# Nanobody variants against a STAS domain

A proline on a helix of the target, a STAS domain-containing protein from Gammaproteobacteria, offered a nonpolar ring in a site rich in charged residues. Three phenylalanines of the starting nanobody gathered around it. All structures and binding outcomes described here came from computation, and none was measured.

Target sequence: MNKGQIFVGETDGNYLIKMNGDVRVTLCASLNHYVERIFTNRNVKNVLVDLLETEGVDSTTLGLLTKLALSSKRLFGVAPLLFCDNPGILRTLESMSLDEIFSIIDQPSTASGVEGGLEELPCDNCDEEEARRSVLEAHRLLVEINPQCEAEFIDLIHYLEDEVNKQF

Starting nanobody: QLQLVESGGGLVQAGGSLRLSCTASGSANRMGWFRQGPGKEREFVASIKVRNGRTYYVDSVKGRFTISRDNAKNTLYLQMNSLKSEDTAVYYCAAFRIVNGYRTRHWGKGTRVTVSS

This is the structural model for those sequences.
């Protein structure tokens, strides 16, 4: 699998997040920071996640995409779109119910509405605390909407909660 | 407020069967059953996605319990076969909603299942 990369862009309230290759937890703090930055803006018209060149996503990335979709709808009434035509990635998305919170399009014929070059999000340049918080937040969200996965993630969640408490 | 009303609990001999029902007052993205045995934490038993009917089970009940839903009646069922004493618990119906980006969980009051040996 190719090394994961995340590219982002915005034009007139149209936001694009494009993921290439095998997207892993090393990108989670940068992704979460960008997601939160979107929600500080007042004029969010559309949110698009492009997974057409994605070869893998981990559970942290799925949780942050869940956060993006839920918050976009809650804060702006925006129903986010997701481009994906890879059957393996589609099964992964469905396993965590992202098909219920994104409009998934497997043969996109629509431009993103984002013009100009995309910015690559940095990898491995966040502090450990930001990554830990992002992982915890992502997995809490996944369990909350996917109760069948609680047994799988509960030990990780408790471990991370204990690590956060040590920092206070 | 989404209301969930369970029924069908009772006393049954080991090896026997019971069918639990839960009628919901509104829609949900998924519905499920949880149980809480004496002195234990509430645990997941089974769930069903409303949109596509996909089902999930905890390992200890696979092959013995079947979750199903009647869409027209908005009623969730749990068919429990080959019951064991360790299945003794209060069984709670649960519904999980995502509305306008908000996530809510709703619980019934529970129905008691006692499996005698």
């Amino acid at each position: 699998m190719n090394k994961g990369q995340i590219f982002v862009g915005e034009t007139d309230g149209n936001y694009l997040i494009k993921m290439n290759g095998d997207v892993r937890v090393t990108l989670c703090a940068s992704l979460n920071h960008y997601v939160e930055r979107i929600f500080t803006n007042r004029n969010v018209k559309n949110v698009l996640v492009d997974l057409l060149e994605t070869e893998g996503v981990d559970s942290t990335t799925l949780g942050l995409l869940t956060k993006l979709a839920l918050s976009s709808k809650r804060l702006f009434g925006v129903a986010p779109l997701l481009f994906c035509d890879n059957p393996g990635i589609l099964r992964t998305l469905e396993s965590m119910s992202l098909d219920e919170i994104f409009s998934i399009i497997d043969q996109p014929s629509t431009a993103s509405g984002v013009e100009g070059g995309l910015e690559e999000l940095p990898c491995d340049n966040c502090d450990e605390e930001e990554a830990r918080r992002s992982v915890l937040e992502a997995h809490r969200l996944l369990v909350e909407i996917n109760p069948q996965c609680e047994a799988e993630f509960i030990d990780l969640i408790h471990y991370l909660e204990d690590e956060v408490n040590k920092q206070f | 407020q989404l209301q969930l009303v369970e029924s069908g609990g009772g006393l049954v001999q080991a090896g026997g069967s019971l069918r639990l029902s839960c009628t919901a007052s509104g829609s949900a993205n998924r519905m499920g059953w949880f149980r809480q045995g004496p002195g234990k934490e509430r645990e997941f038993v089974a769930s069903i996605k409303v949109r596509n009917g996909r089902t999930y089970y905890v390992d200890s009940v696979k092959g013995r319990f079947t979750i199903s839903r009647d869409n027209a009646k908005n009623t969730l069922y749990l068919q429990m076969n080959s019951l064991k004493s360790e299945d003794t618990a209060v069984y709670y119906c649960a519904a999980f909603r995502i509305v306008n980006g908000y996530r809510t969980r709703h619980w019934g009051k529970g129905t008691r299942v006692t499996v005698s040996s």

Residues are numbered sequentially along each chain, without an antibody numbering scheme. The proline was target P147, and the phenylalanines were binder F34, F44 and F96. Binder R30, R51 and R54 paired with target E100, D99 and E94, respectively, while the nanobody's long third loop reached target L70, R74, E144 and I145. Each round was built on and compared with the best design so far, called the reference.

## Round 1: G to S at position 101

Mutating G to S at position 101 made a far poorer predicted binder, and the starting design remained the reference. The glycine, in the third loop, had hydrogen-bonded through its backbone to target R74. With serine, the nanobody could not be placed reliably. Glycine fits spaces and backbone angles that other residues cannot, and either property may have mattered.

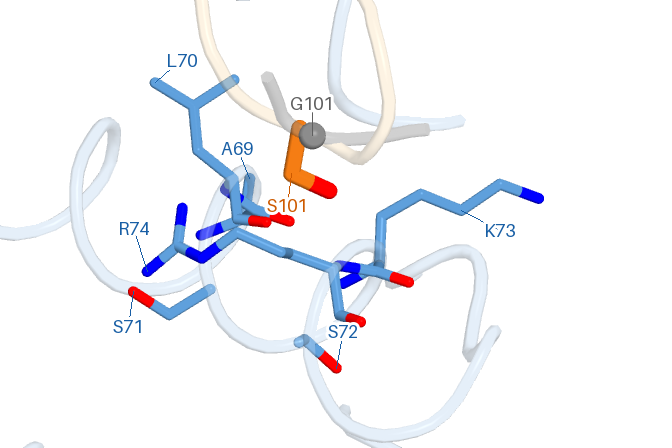
G to S at position 101, overlaid on the earlier pose, with the old residue in gray, the new one in orange and target residues A69 to R74 in blue. In every panel, a dashed line is a polar contact in that particular model; the description keeps to bonds found in a majority of the models.

## Round 2: Y to R at position 56

The mutation of Y to R at position 56 was computed to be highly unfavorable and was dropped. The tyrosine had rested against target Q148, whereas the variant had no dependable binding arrangement. A flexible, charged arginine was probably a poor substitute for the broad packing face of the ring.

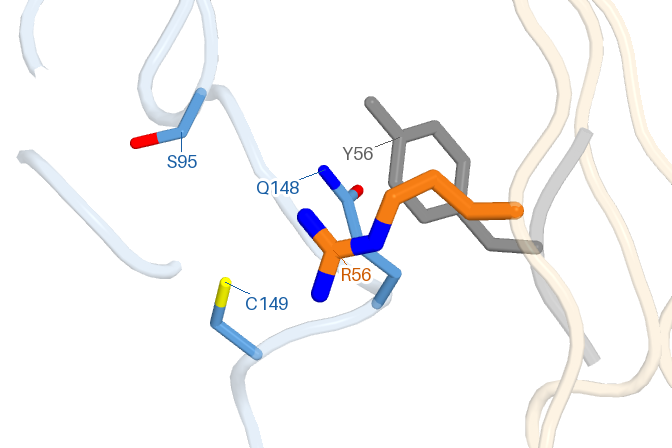
Y to R at position 56, with target S95, Q148 and C149.

## Round 3: G to W at position 101

With G to W at position 101, the design ranked far lower, so glycine stayed. Its backbone bond to target R74 gave way to an uncertain fit for the whole nanobody. Tryptophan's bulk could have crowded the target helix, although even small serine had fared badly here.

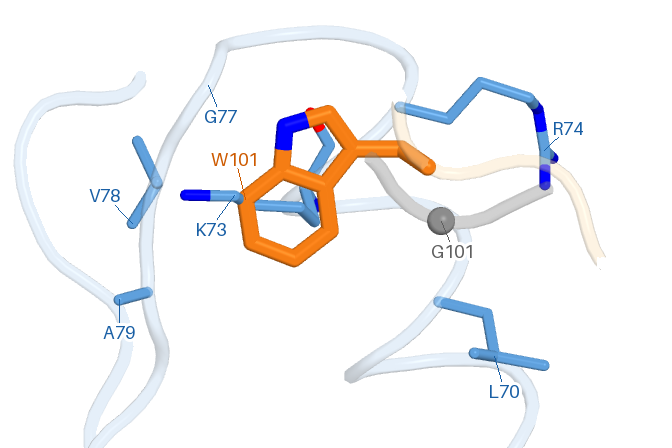
G to W at position 101, overlaid on the earlier pose, near target L70, K73 and R74.

## Round 4: Y to K at position 102

Changing Y to K at position 102 was expected to reduce affinity sharply, and the reference stood. The tyrosine had lain against target R74, but no convincing complex emerged with lysine. Repulsion between the new positive charge and that arginine was a plausible cause.

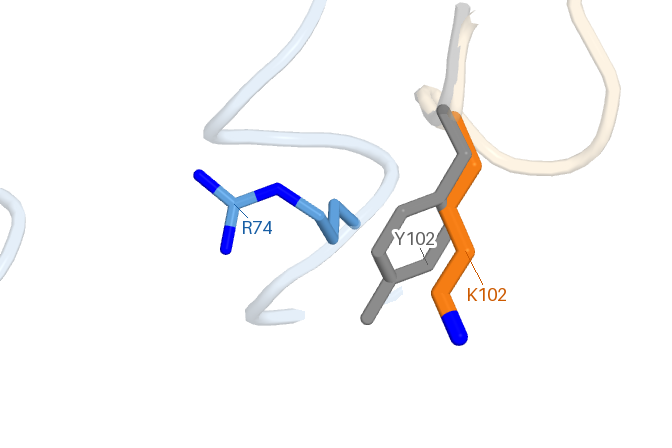
Y to K at position 102, beside target R74.

## Round 5: K to Q at position 49

The mutation of K to Q at position 49 left the ranking about level and was not adopted. Lysine had hydrogen-bonded to target S97 and to the backbone of target E94. Glutamine, a neutral donor, kept only the S97 bond, suggesting that neither the charge nor the second bond was essential.

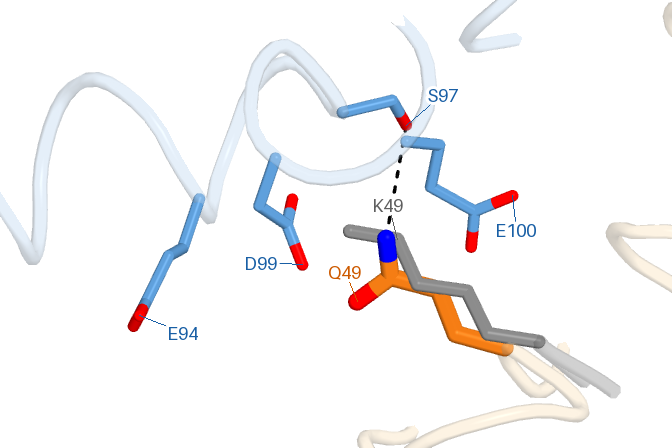
K to Q at position 49, with target E94, S97, D99 and E100.

## Round 6: G to Y at position 101

The modelled interaction became much weaker with G to Y at position 101, and the mutation was discarded. The glycine design had a backbone bond to target R74, while this one lacked a trustworthy pose. Three side chains of different sizes had now fared alike, pointing to a need for glycine itself.

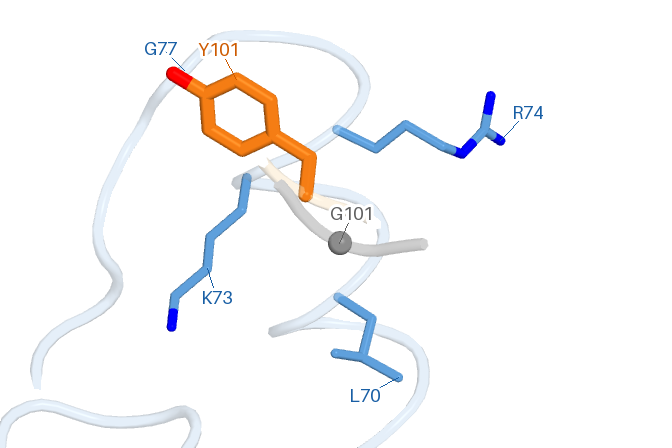
G to Y at position 101, with target L70, K73, R74 and G77.

## Round 7: T to S at position 104

The variant with T to S at position 104 ranked higher and became the reference. Neither residue touched the target consistently, so the contacts did not explain the gain. Removing threonine's branching methyl group may have let the third loop settle more comfortably.

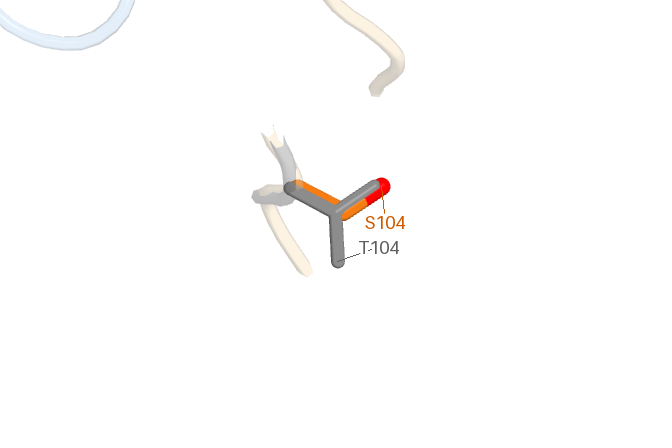
T to S at position 104, with no target residue near enough to be drawn.

## Round 8: N to K at position 29

Mutating N to K at position 29 was computed to be unfavorable, and asparagine was retained. Both residues only grazed target E100, so the added positive charge earned no salt bridge. Elsewhere, binder I98 gained packing against target L70. These contacts offered no clear reason for the decline.

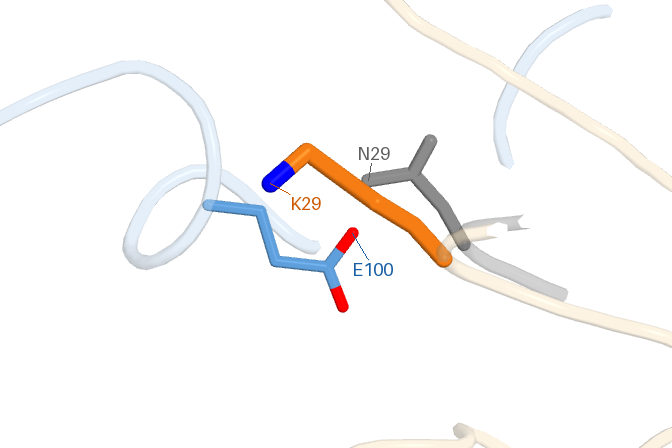
N to K at position 29, near target E100.

## Round 9: Y to D at position 102

Predicted binding was little changed by Y to D at position 102, and the reference held. Aspartate leaned on target R74 as tyrosine had, although binder G101 lost its backbone bond to that arginine. This hinted that the glycine mattered more for its size or flexibility than for the bond.

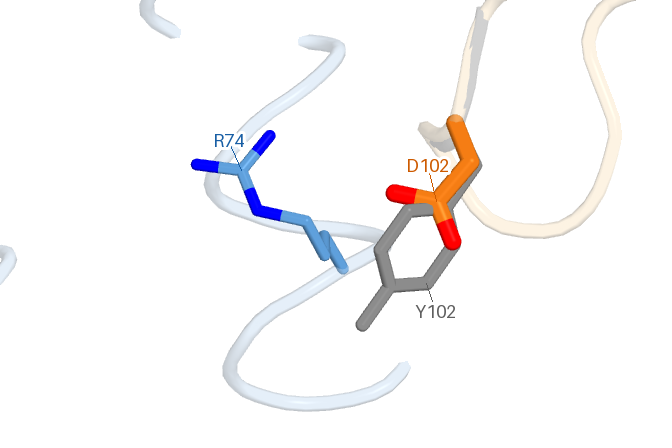
Y to D at position 102, beside target R74.

## Round 10: Y to E at position 102

The mutation of Y to E at position 102 was computed to be roughly neutral and was not carried forward. Glutamate preserved the packing against target R74 and added a salt bridge to it. Surface charge pairs often barely repay the cost of shedding water, which may explain the lack of gain.

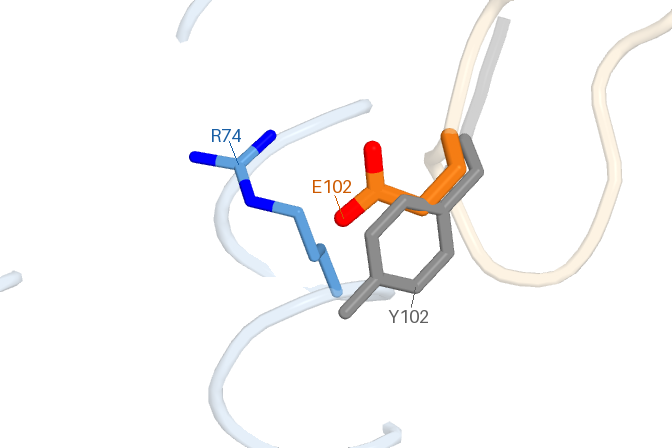
Y to E at position 102, beside target R74.

## Round 11: R to S at position 51

With R to S at position 51, the design ranked alongside the reference without replacing it. The salt bridge to target D99 disappeared, and serine merely brushed target E100. Other binder residues appeared to compensate: K49 paired with target D99 and packed against E100, while binder N29 gained a hydrogen bond to the same glutamate.

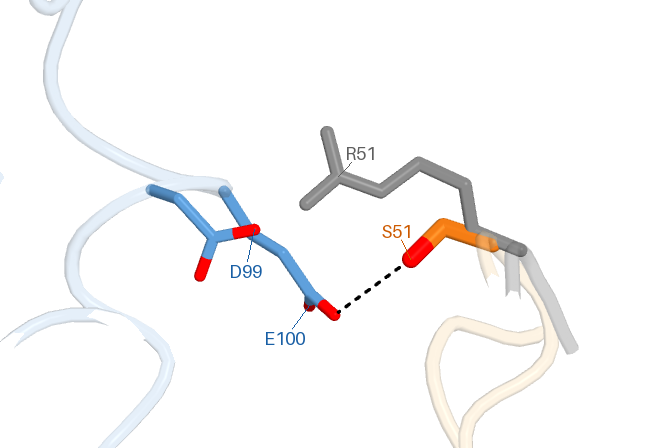
R to S at position 51, with target D99 and E100.

## Round 12: R to S at position 30 and Y to W at position 102

Together, R to S at position 30 and Y to W at position 102 gave a better predicted binder, and both entered the reference. Arginine had formed a salt bridge with target E100 and a hydrogen bond to the backbone of target I145, whereas serine made no lasting contact. Tryptophan took over tyrosine's place against target R74.

Binder N29 gained a hydrogen bond to target E100, and binder R51 gained one to the backbone of target D99. Removing the long arginine may have made room for these, but the round could not credit either mutation alone.

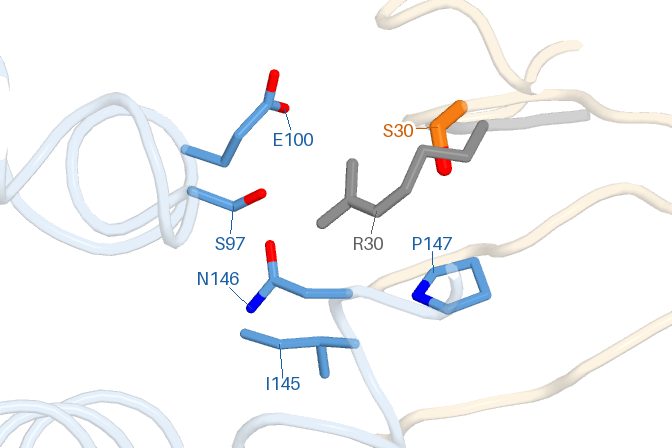
R to S at position 30, with target S97, E100, I145, N146 and P147.

## Round 13: R to P at position 103

Changing R to P at position 103 was expected to enhance affinity, and this variant became the reference. Arginine had packed against target L70, E144 and I145 and formed a salt bridge with E144, but its charge also sat close to target R74. Proline kept that packing without the charge. Relief from repulsion, perhaps helped by a stiffer loop, seemed to outweigh the lost bridge.

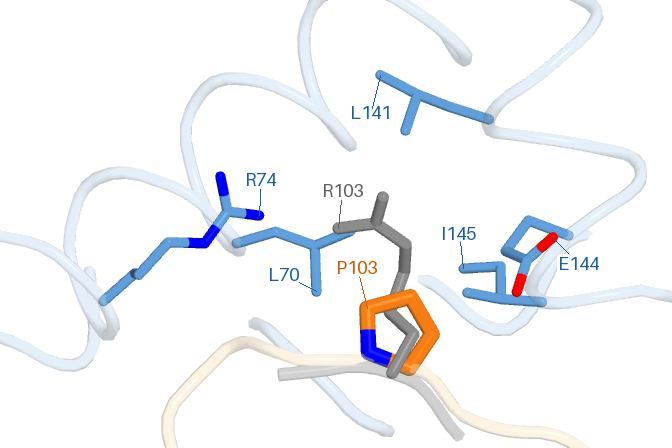
R to P at position 103, with target L70, R74, L141, E144 and I145.

## Round 14: W to Y at position 102

Reverting W to Y at position 102 scarcely moved the ranking, so tryptophan stayed. Either ring lay against target R74. Their equivalence suggested that serine at binder position 30 had driven the gain in round 12, although this comparison was made with the neighboring binder P103 already present.

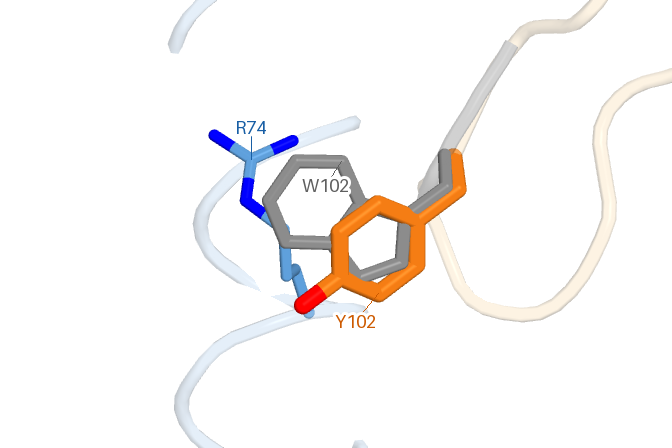
W to Y at position 102, beside target R74.

## Round 15: F to V at position 96 and G to E at position 101

Combining F to V at position 96 with G to E at position 101 made the modelled interaction far weaker, and neither was kept. Valine maintained phenylalanine's contact with target P147 and added I145. Glutamate hardly reached target R74, and the backbone bond was lost.

Binder W102 gained contact with target L141, while binder R105 touched target P147 and bonded through its own backbone to target E144. The earlier substitutions made the loss of glycine the likelier cause of the drop, but the two mutations were not tested separately.

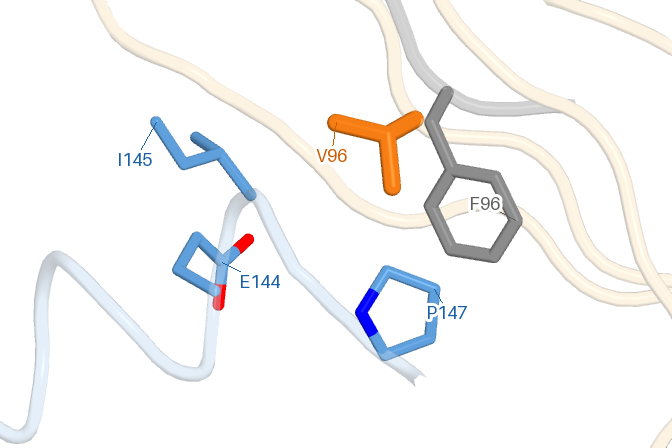
F to V at position 96, with target E144, I145 and P147.

## Round 16: W to S at position 102

Mutating W to S at position 102 produced a comparable predicted binder, leaving the reference in place. Tryptophan had packed against target R74, which serine only skimmed. A large ring at this position apparently contributed little in this version of the loop.

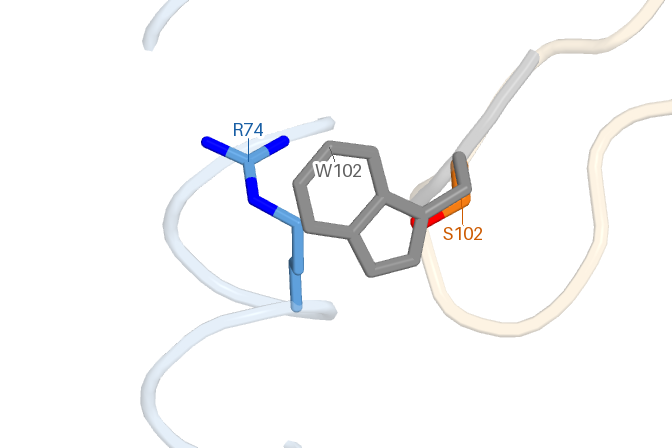
W to S at position 102, beside target R74.

## Round 17: F to I at position 96

Expected affinity stayed about the same with F to I at position 96, and phenylalanine was retained. Isoleucine kept the contact with target P147 and also reached I145. New hydrogen bonds joined binder K49 to target N146 and binder R105 to the backbone of target E144. A branched nonpolar side chain thus seemed adequate, adding indirect support for blaming the loss of glycine in round 15.

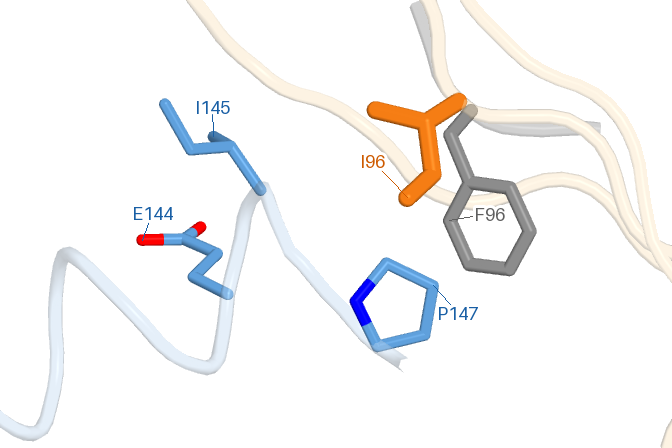
F to I at position 96, with target E144, I145 and P147.

## Round 18: W to Q at position 102

The modelled interaction held roughly steady with W to Q at position 102, and the mutation was not adopted. Tryptophan's packing against target R74 dwindled to a glancing contact, and binder G101 lost its backbone bond to that arginine. As in round 9, the bond appeared dispensable while glycine remained.

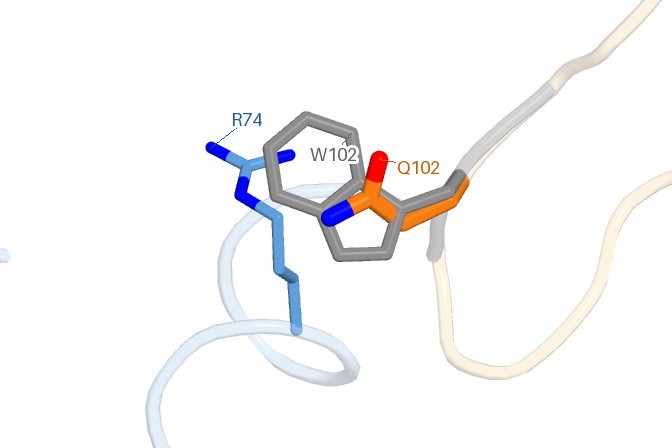
W to Q at position 102, beside target R74.

## The final design and what the predictions favor

The best design was the reference from round 13, which ranked far higher than the start and had a confidently predicted interface. It carried R to S at position 30, Y to W at position 102, R to P at position 103 and T to S at position 104.

Final nanobody: QLQLVESGGGLVQAGGSLRLSCTASGSANSMGWFRQGPGKEREFVASIKVRNGRTYYVDSVKGRFTISRDNAKNTLYLQMNSLKSEDTAVYYCAAFRIVNGWPSRHWGKGTRVTVSS

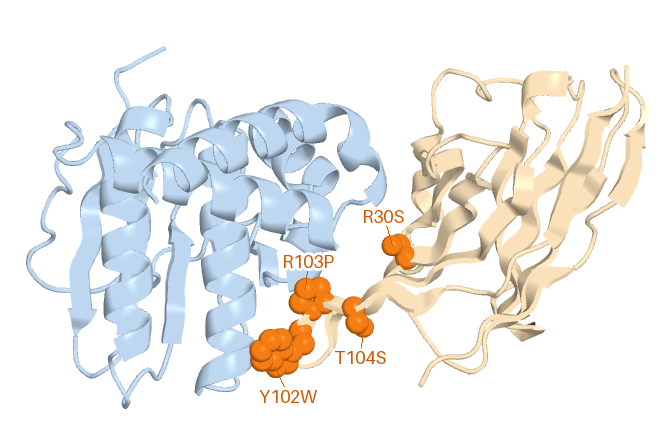
The whole final complex, with the target in pale blue, the binder in pale orange and side chains that differ from the start as orange spheres.

The predictions favor nonpolar cover for target P147 and Q148, supplied by binder F34, F44, Y56 and F96. Isoleucine also served at position 96, whereas arginine at 56 was strongly disfavored. Binder I98 extended the packing to target I101 and I145, although it, F34 and F44 were never varied.

Along the target's acidic stretch from E94 to E100, the predictions favor hydrogen-bond donors and some positive charge, provided by binder N29, K49 and R54. More charge was not reliably helpful: serine sufficed at binder positions 30 and 51, glutamine served at 49, and lysine at 29 ranked lower.

In the binder loop facing target R74, the predictions favor glycine at 101, proline at 103 against target L70, E144 and I145, and serine at 104. Binder position 102 accepted aromatic, acidic and neutral polar residues. The main things to avoid in this loop are a side chain at position 101 and positive charge beside the target's arginine.